# Fitting a nanobody to an LprI family protein

The site on this lysozyme inhibitor LprI family protein from Sphingomonadaceae posed a mixed chemical problem. Its helices offered methionine and leucine beside charged side chains, while its loops presented polar groups and exposed backbone. A binder had to cover the greasy parts without stranding polar atoms away from water.

All structures and outcomes here were computed, and none was tested in the laboratory.

Target sequence: MLSALLLLLAQDKPIDCDKDQSQLALNICADEAFQAADAALNRQWGISYARMKALDFSYDKDRREGDRSLGYAPALLESQRAWLKYRGAQCAVEGQYMRGGSGEPMLYSTCMAGLTRDRTNFLAKLLEDR

Starting nanobody: QVQLVESGGGSVQAGGSLRLSCAASGNIFGIIYLGWFRQAPGKEREGVAALIRQALLTYYADSVKGRFTVSLDNAKNTVYLQMNSLKPEDTALYYCAANVFLNFLGPLNPAAYNYWGQGTQVTVSA

Predicted structure:
């Protein structure tokens, strides 16, 4: 049974991510960088997915007989699901470079932050090309 | 193997600015830390500014905080050091460095790094 007290104790540690270079601080700060990147991804996903649905709605108004194309939004959703599995698996591999060491969480989280930022940029760039 | 090439050094008067560049090439996917170090004559090499590449976490020596900014252009695989409000004490040979394996040393520790550029001279006159 996990308690809210354990979560509160974790929040009481003042980590200065600008200065503290201990491995514990680096692990925590890398996770915070990932959490920020993930929040940005979720915001961009909503925008990009809604645009793809709008393009599909416009296309469907003039769809010809026998056109069985899937559509922009379903294709993007499948791509996003596959990418999420890829993100977790790839960053697990990068964490293994420090298997058994205190730096493994840092490697995992920095990989997660970087891949997530790159995906957010891809989703945003899709809107520029249309 | 990673190659690092610095540029942008030169002479300026106190209060001036310079921007150093470090182009990274080779097997760069594994880079964890990117850092700037400096060595004045008769002194040991010291950390100036560094970043954790994929997280974009940045670290500065106290002596340069607020005056220097490290940044990364992923598209060009180039790290920059913007140096403002330069002082004669900033005169040194500046090195770009990278690591691809953690050895549990912080980003401003030169012993954390396995790849080094040849250096670029910065001279600040009074």
């Amino acid at each position: 049974m996990l308690s809210a007290l354990l979560l509160l104790l974790a929040q009481d540690k003042p980590i200065d991510c600008d200065k503290d270079q201990s491995q514990l601080a680096l692990n925590i700060c890398a996770d915070e960088a990932f959490q920020a990147a993930d929040a940005a991804l979720n915001r961009q996903w909503g925008i990009s997915y809604a645009r793809m649905k709008a393009l599909d709605f416009s296309y469907d108004k003039d769809r010809r007989e026998g056109d069985r194309s899937l559509g922009y939004a379903p294709a993007l959703l499948e791509s996003q699901r596959a990418w999420l599995k890829y993100r977790g698996a790839q960053c697990a591999v990068e964490g293994q470079y420090m298997r058994g060491g205190s730096g493994e969480p840092m490697l995992y989280s920095t990989c997660m932050a970087g891949l997530t930022r790159d995906r957010t940029n891809f989703l945003a760039k899709l809107l520029e090309d249309r | 193997q990673v190659q690092l090439v610095e540029s942008g050094g030169g002479s300026v008067q106190a209060g001036g600015s310079l921007r150093l560049s470090c182009a990274a090439s080779g097997n760069i996917f594994g880079i964890i830390y990117l850092g700037w170090f400096r060595q004045a004559p008769g002194k040991e090499r010291e950390g100036v500014a560094a970043l954790i590449r994929q997280a974009l976490l940045t670290y500065y020596a106290d002596s340069v905080k607020g005056r220097f900014t490290v940044s990364l252009d992923n598209a060009k695989n180039t790290v920059y050091l913007q140096m403002n409000s330069l002082k004669p004490e900033d005169t040194a040979l500046y090195y770009c460095a990278a690591n691809v394996f953690l050895n549990f040393l912080g980003p401003l520790n030169p012993a954390a790094y396995n790849y080094w550029g040849q250096g670029t001279q910065v001279t600040v006159s009074a």

Numbering ran sequentially along each chain, not by an antibody scheme. Each variant was built on the current lead, initially the starting nanobody, and compared with it.

## The edges and centre of the binding site

Replacing leucine 57 with tyrosine in the binder's CDR2 was predicted to destabilize the complex. The leucine had rested against target Cys29, and the variant could not be placed reliably. A rigid ring may have fitted poorly there.

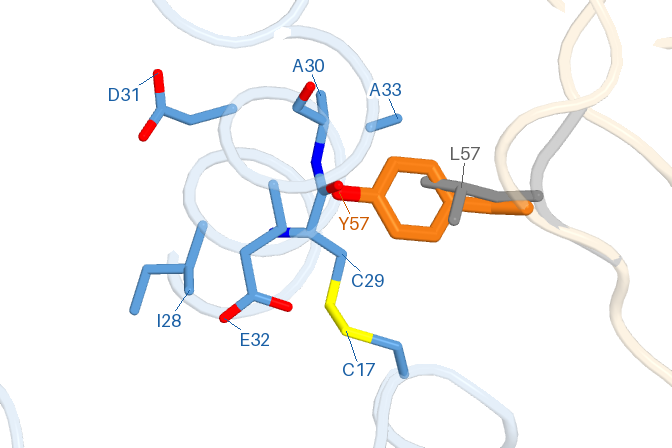
Leucine 57 to tyrosine, overlaid on the earlier pose near target Cys29 and Ala30, with the old side chain gray, the new one orange and target residues blue. Each close-up shows one of several predicted models, with close polar atoms joined by dashes; the discussion ignores those that don't recur across predictions.

Tyrosine 33 to valine in CDR1, together with tyrosine 59 to phenylalanine in CDR2, gave a predicted loss. The first tyrosine had touched target Met106, and the second target Asp18, Gln21 and Leu26. With the variant's pose uncertain, the lost ring and the lost hydroxyls were all possible causes.

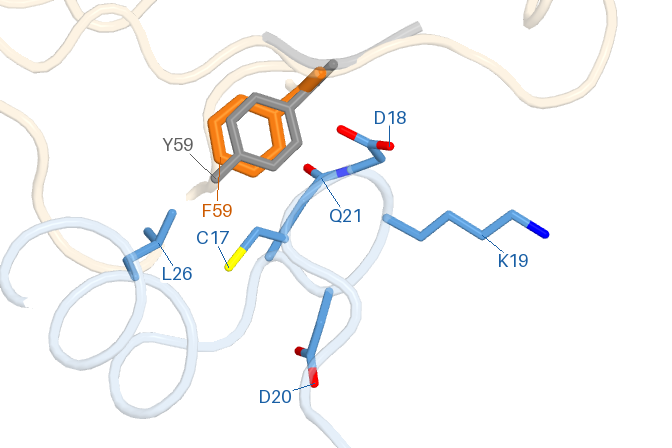
Tyrosine 59 to phenylalanine near target Asp18, Gln21 and Leu26.

Leucine 108 to histidine in CDR3 was predicted to be deleterious. The leucine had leaned on target Gln21 and hydrogen-bonded to it through the binder's backbone. No dependable pose emerged, but the imidazole ring might have disturbed that close approach.

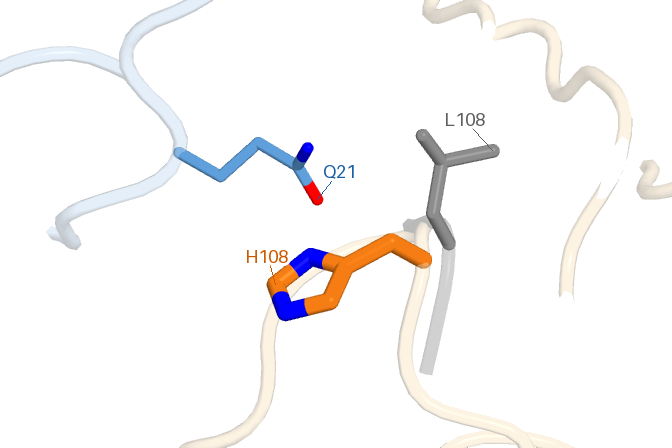
Leucine 108 to histidine, overlaid on the earlier pose beside target Gln21.

Pairing leucine 57 to phenylalanine with proline 107 to leucine in CDR3 brought a predicted loss. The original residues had met target Cys29 and Gln21, respectively, and the new arrangement was unresolved. The result fitted a poor tolerance for rings at position 57, although removing proline could also have loosened CDR3.

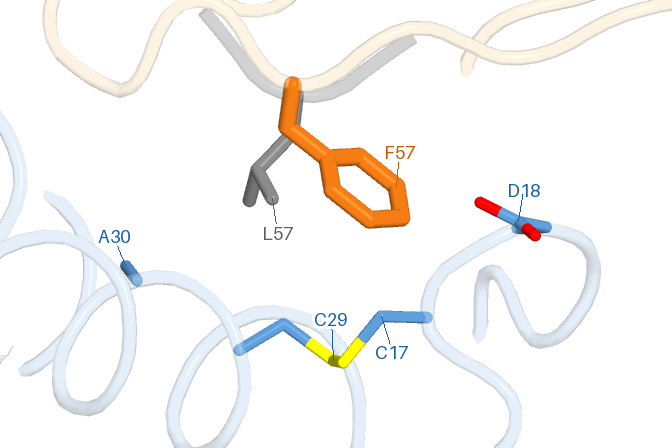
Leucine 57 to phenylalanine, overlaid on the earlier pose near target Cys17 and Cys29.

Leucine 102 to serine and phenylalanine 104 to arginine, both in CDR3, were together predicted to destabilize the complex. The leucine had covered target Met98, Met106 and Leu107, and the phenylalanine target Gln23, Met98 and Ser102. The model found no convincing placement, perhaps because two polar replacements left too little cover for this greasy patch.

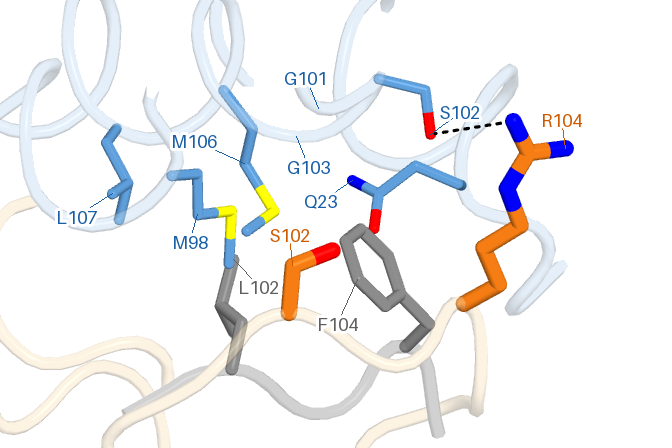
Leucine 102 to serine and phenylalanine 104 to arginine near target Met98, Met106 and Leu107.

Tyrosine 59 to phenylalanine, now alone, was predicted to be deleterious. The pose was again uncertain. Only a hydroxyl had been removed, which suggested that it suited the polar surroundings of target Asp18 and Gln21, although no hydrogen bond had been identified for it.

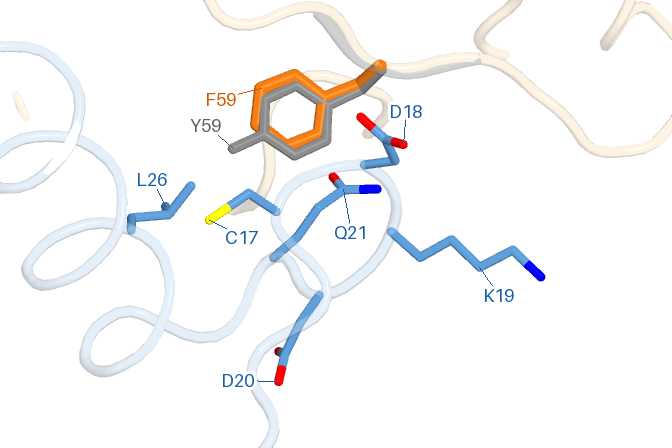
Tyrosine 59 to phenylalanine, overlaid on the earlier pose near target Asp18, Gln21 and Leu26.

## The Gln21 loop and the helical face

Glycine 106 to alanine in CDR3 produced a large predicted gain. Glycine had only grazed target Gln21, whereas alanine settled against it. Binder Phe101 gained contact with target Tyr97 and Leu107, and binder Phe104 with target Gly103. Meanwhile binder Leu102 left target Met106 and Leu107, and binder Tyr59 left target Leu26. The added methyl may have both filled a gap and restricted the loop's shape. This variant became the current lead.

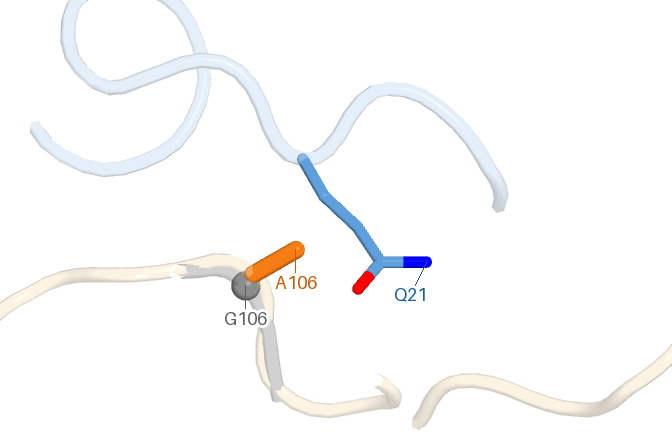
Glycine 106 to alanine beside target Gln21.

Isoleucine 52 to valine with glutamine 54 to arginine, both in CDR2, was predicted to stabilize the complex. The shorter valine kept target Met106 but gave up target Thr110. Arginine preserved the glutamine's Thr110 contact and backbone hydrogen bond to target Arg117, while adding a contact with target Cys111 and a salt bridge to target Glu94. Binder Tyr59 also reached target Lys19 and Leu26. The charge pair was a plausible source of the gain, though neither replacement was tested alone. Both were carried forward.

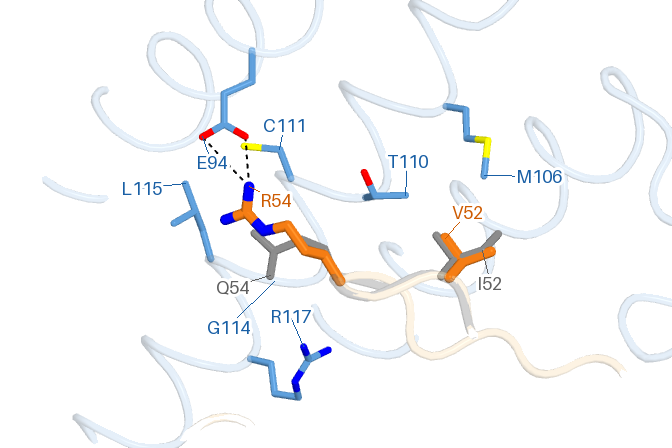
Glutamine 54 to arginine and isoleucine 52 to valine near target Glu94, Met106, Thr110 and Arg117.

Combining isoleucine 32 to leucine in CDR1, threonine 58 to tyrosine in CDR2 and alanine 106 to glutamine gave a predicted loss. Position 32 still touched target Leu107, position 58 still skimmed target Cys17 and Asp18, and position 106 still met target Gln21. These unchanged contacts did not explain the result.

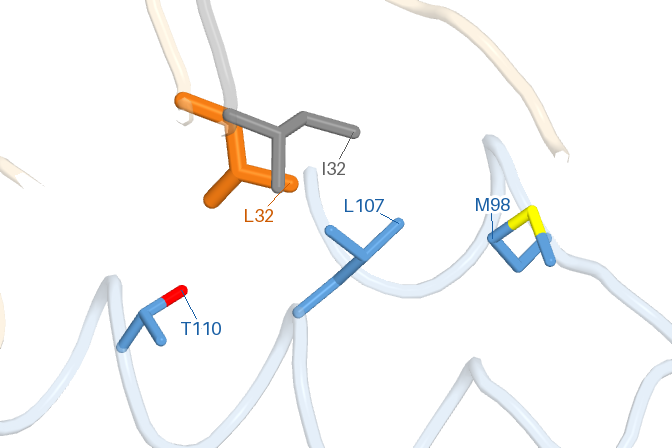
Isoleucine 32 to leucine near target Met98, Leu107 and Thr110.

Alanine 55 to asparagine in CDR2 and phenylalanine 101 to tryptophan in CDR3 were jointly predicted to be strongly deleterious. Asparagine kept target Thr110 and added target Ala33, which binder Leu57 also reached. Tryptophan stayed on target Tyr97. However, binder Arg54 lost its backbone hydrogen bond to target Arg117, binder Phe29 left target Glu94, and binder Tyr59 left target Asp18. The added bulk may have nudged the nanobody out of position.

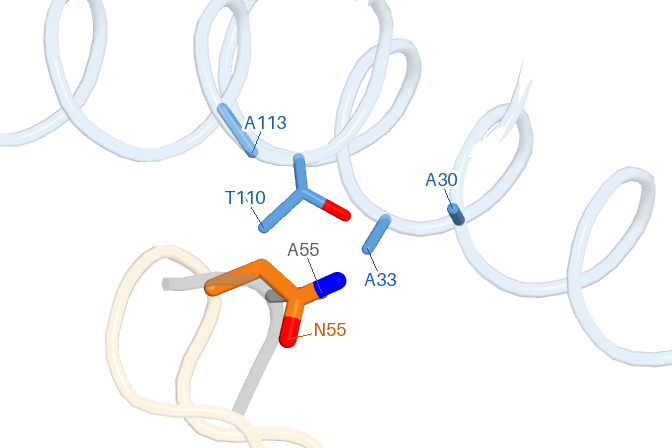
Alanine 55 to asparagine near target Ala30, Ala33 and Thr110.

## Around the methionine patch

Glycine 30 to arginine in CDR1, phenylalanine 104 to glycine and alanine 106 to glycine were together predicted to be neutral. Arginine made a new contact with target Tyr97, while binder Phe101 left that residue and binder Phe29 left target Glu94. Position 106 once more only brushed target Gln21. Removing the ring at 104 surrendered target Met98, Gly103, Met106 and Leu107 and most of the contact with target Gln23, but binder Leu102 moved onto the target's Gly103, Met106 and Leu107. That takeover may have offset the losses. The current lead stayed in place.

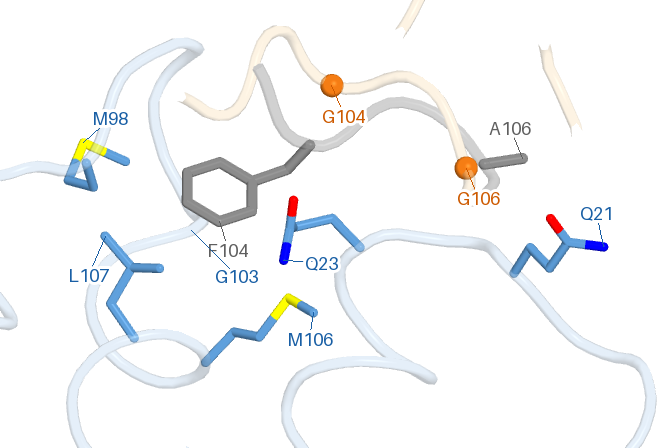
Phenylalanine 104 to glycine and alanine 106 to glycine near target Gln21, Gln23, Met98 and Met106.

Tyrosine 33 to lysine caused a large predicted loss. The ring had lain against target Met106, and the variant had no trustworthy pose. A flexible, charged chain was probably a poor partner for methionine's nonpolar surface.

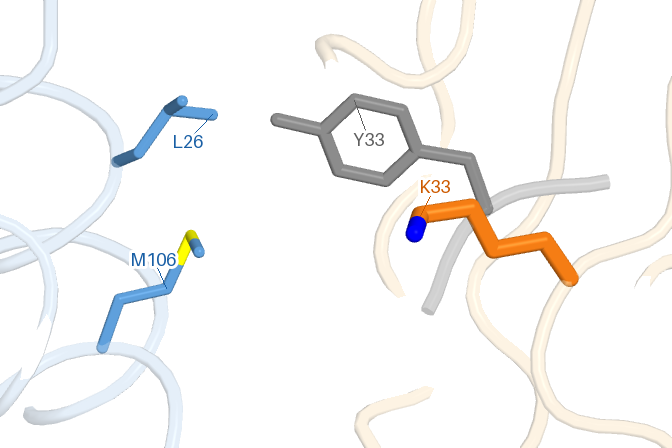
Tyrosine 33 to lysine near target Leu26 and Met106.

Isoleucine 32 to leucine, phenylalanine 104 to glutamate and leucine 108 to threonine were collectively predicted to be beneficial. The new leucine kept target Leu107. Glutamate traded the ring's broad contacts for hydrogen bonds to the backbone of target Ser102 and Gly103, where a carboxylate could suit the amide groups at the start of a helix. Threonine retained the contact and backbone hydrogen bond with target Gln21 and added a side-chain hydrogen bond to it. Binder Leu102 gained target Gly103 and Leu107, while binder Phe29 and Phe101 lost target Glu94 and Tyr97, respectively. No single replacement could be credited, and all three entered the current lead.

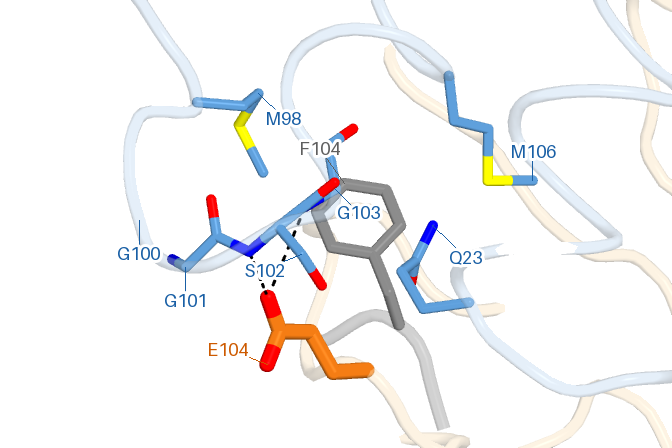
Phenylalanine 104 to glutamate near target Met98, Ser102 and Gly103.

Alanine 55 to threonine, leucine 56 to lysine and valine 100 to alanine were predicted to destabilize the complex severely. In CDR2, the alanine had touched target Ala30 and the leucine target Arg117, while the CDR3 valine had no consistent target partner. The variant's placement was unclear. Crowding at 55, repulsion between lysine and target Arg117, or weaker internal loop support could each have contributed.

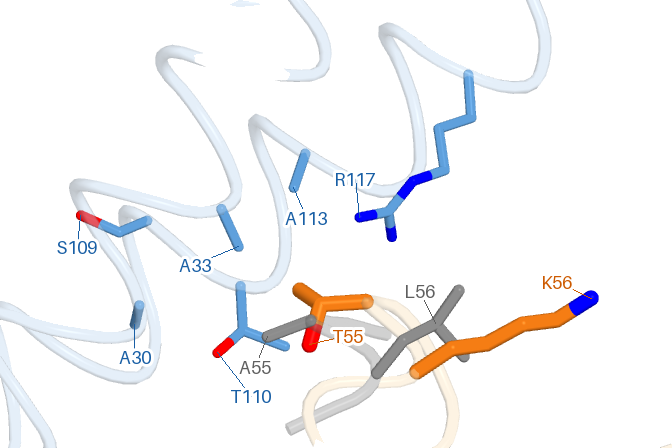
Alanine 55 to threonine and leucine 56 to lysine near target Ala30, Thr110 and Arg117.

Phenylalanine 29 to tyrosine with tyrosine 33 to phenylalanine, both in CDR1, left predicted stability essentially unchanged. Position 29 turned a glancing contact with target Glu94 into a hydrogen bond, and the ring at 33 stayed on target Met106. Binder Glu104 gained target Gln23, while binder Val52 lost target Met106. The ring at 33 seemed to matter more than its hydroxyl, although the two replacements could have offset each other. Neither was kept.

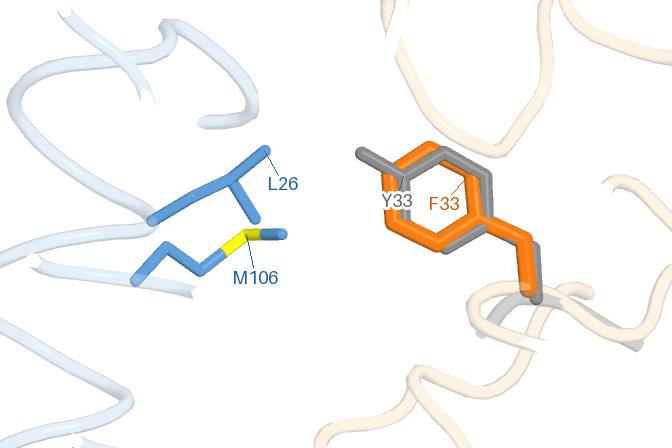
Tyrosine 33 to phenylalanine near target Leu26 and Met106.

## The whole interface

The best design carried Leu32, Val52, Arg54, Glu104, Ala106 and Thr108. It represented a large predicted gain over the start, with moderate confidence in the modelled interface.

Final nanobody: QVQLVESGGGSVQAGGSLRLSCAASGNIFGILYLGWFRQAPGKEREGVAALVRRALLTYYADSVKGRFTVSLDNAKNTVYLQMNSLKPEDTALYYCAANVFLNELAPTNPAAYNYWGQGTQVTVSA

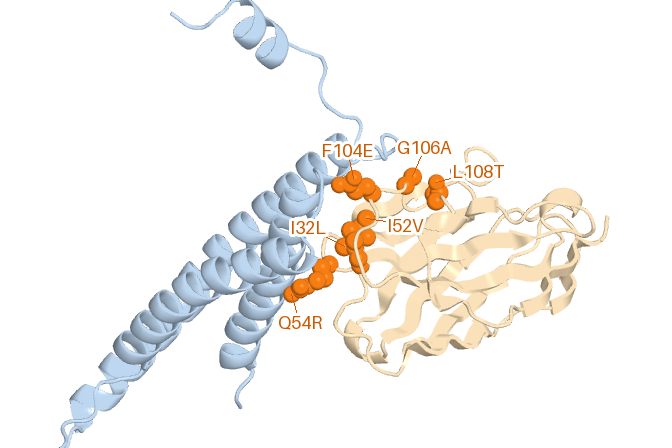
The final complex, with the target pale blue, the binder pale orange and side chains that differ from the start as orange spheres.

The predictions favored nonpolar cover for target Met98, Met106 and Leu107, supplied by an aromatic ring at binder position 33 and aliphatic residues at 32, 52 and 102. Around this core they favored matched polar groups, each introduced alongside other replacements: arginine at 54 for target Glu94, glutamate at 104 for the backbone of target Ser102 and Gly103, and threonine at 108 for target Gln21. Alanine at 106, also against target Gln21, gave the only gain traced to one replacement.

The predictions also favored keeping leucine at 57 and tyrosine at 59, and avoiding lysine at 33, rings at 57 and histidine at 108. Less certainly, they argued against enlarging position 55, placing a positive charge at 56, or making both 102 and 104 polar at once. Framework Lys65 remained close to target Lys19, a possible repulsion that no variant explored.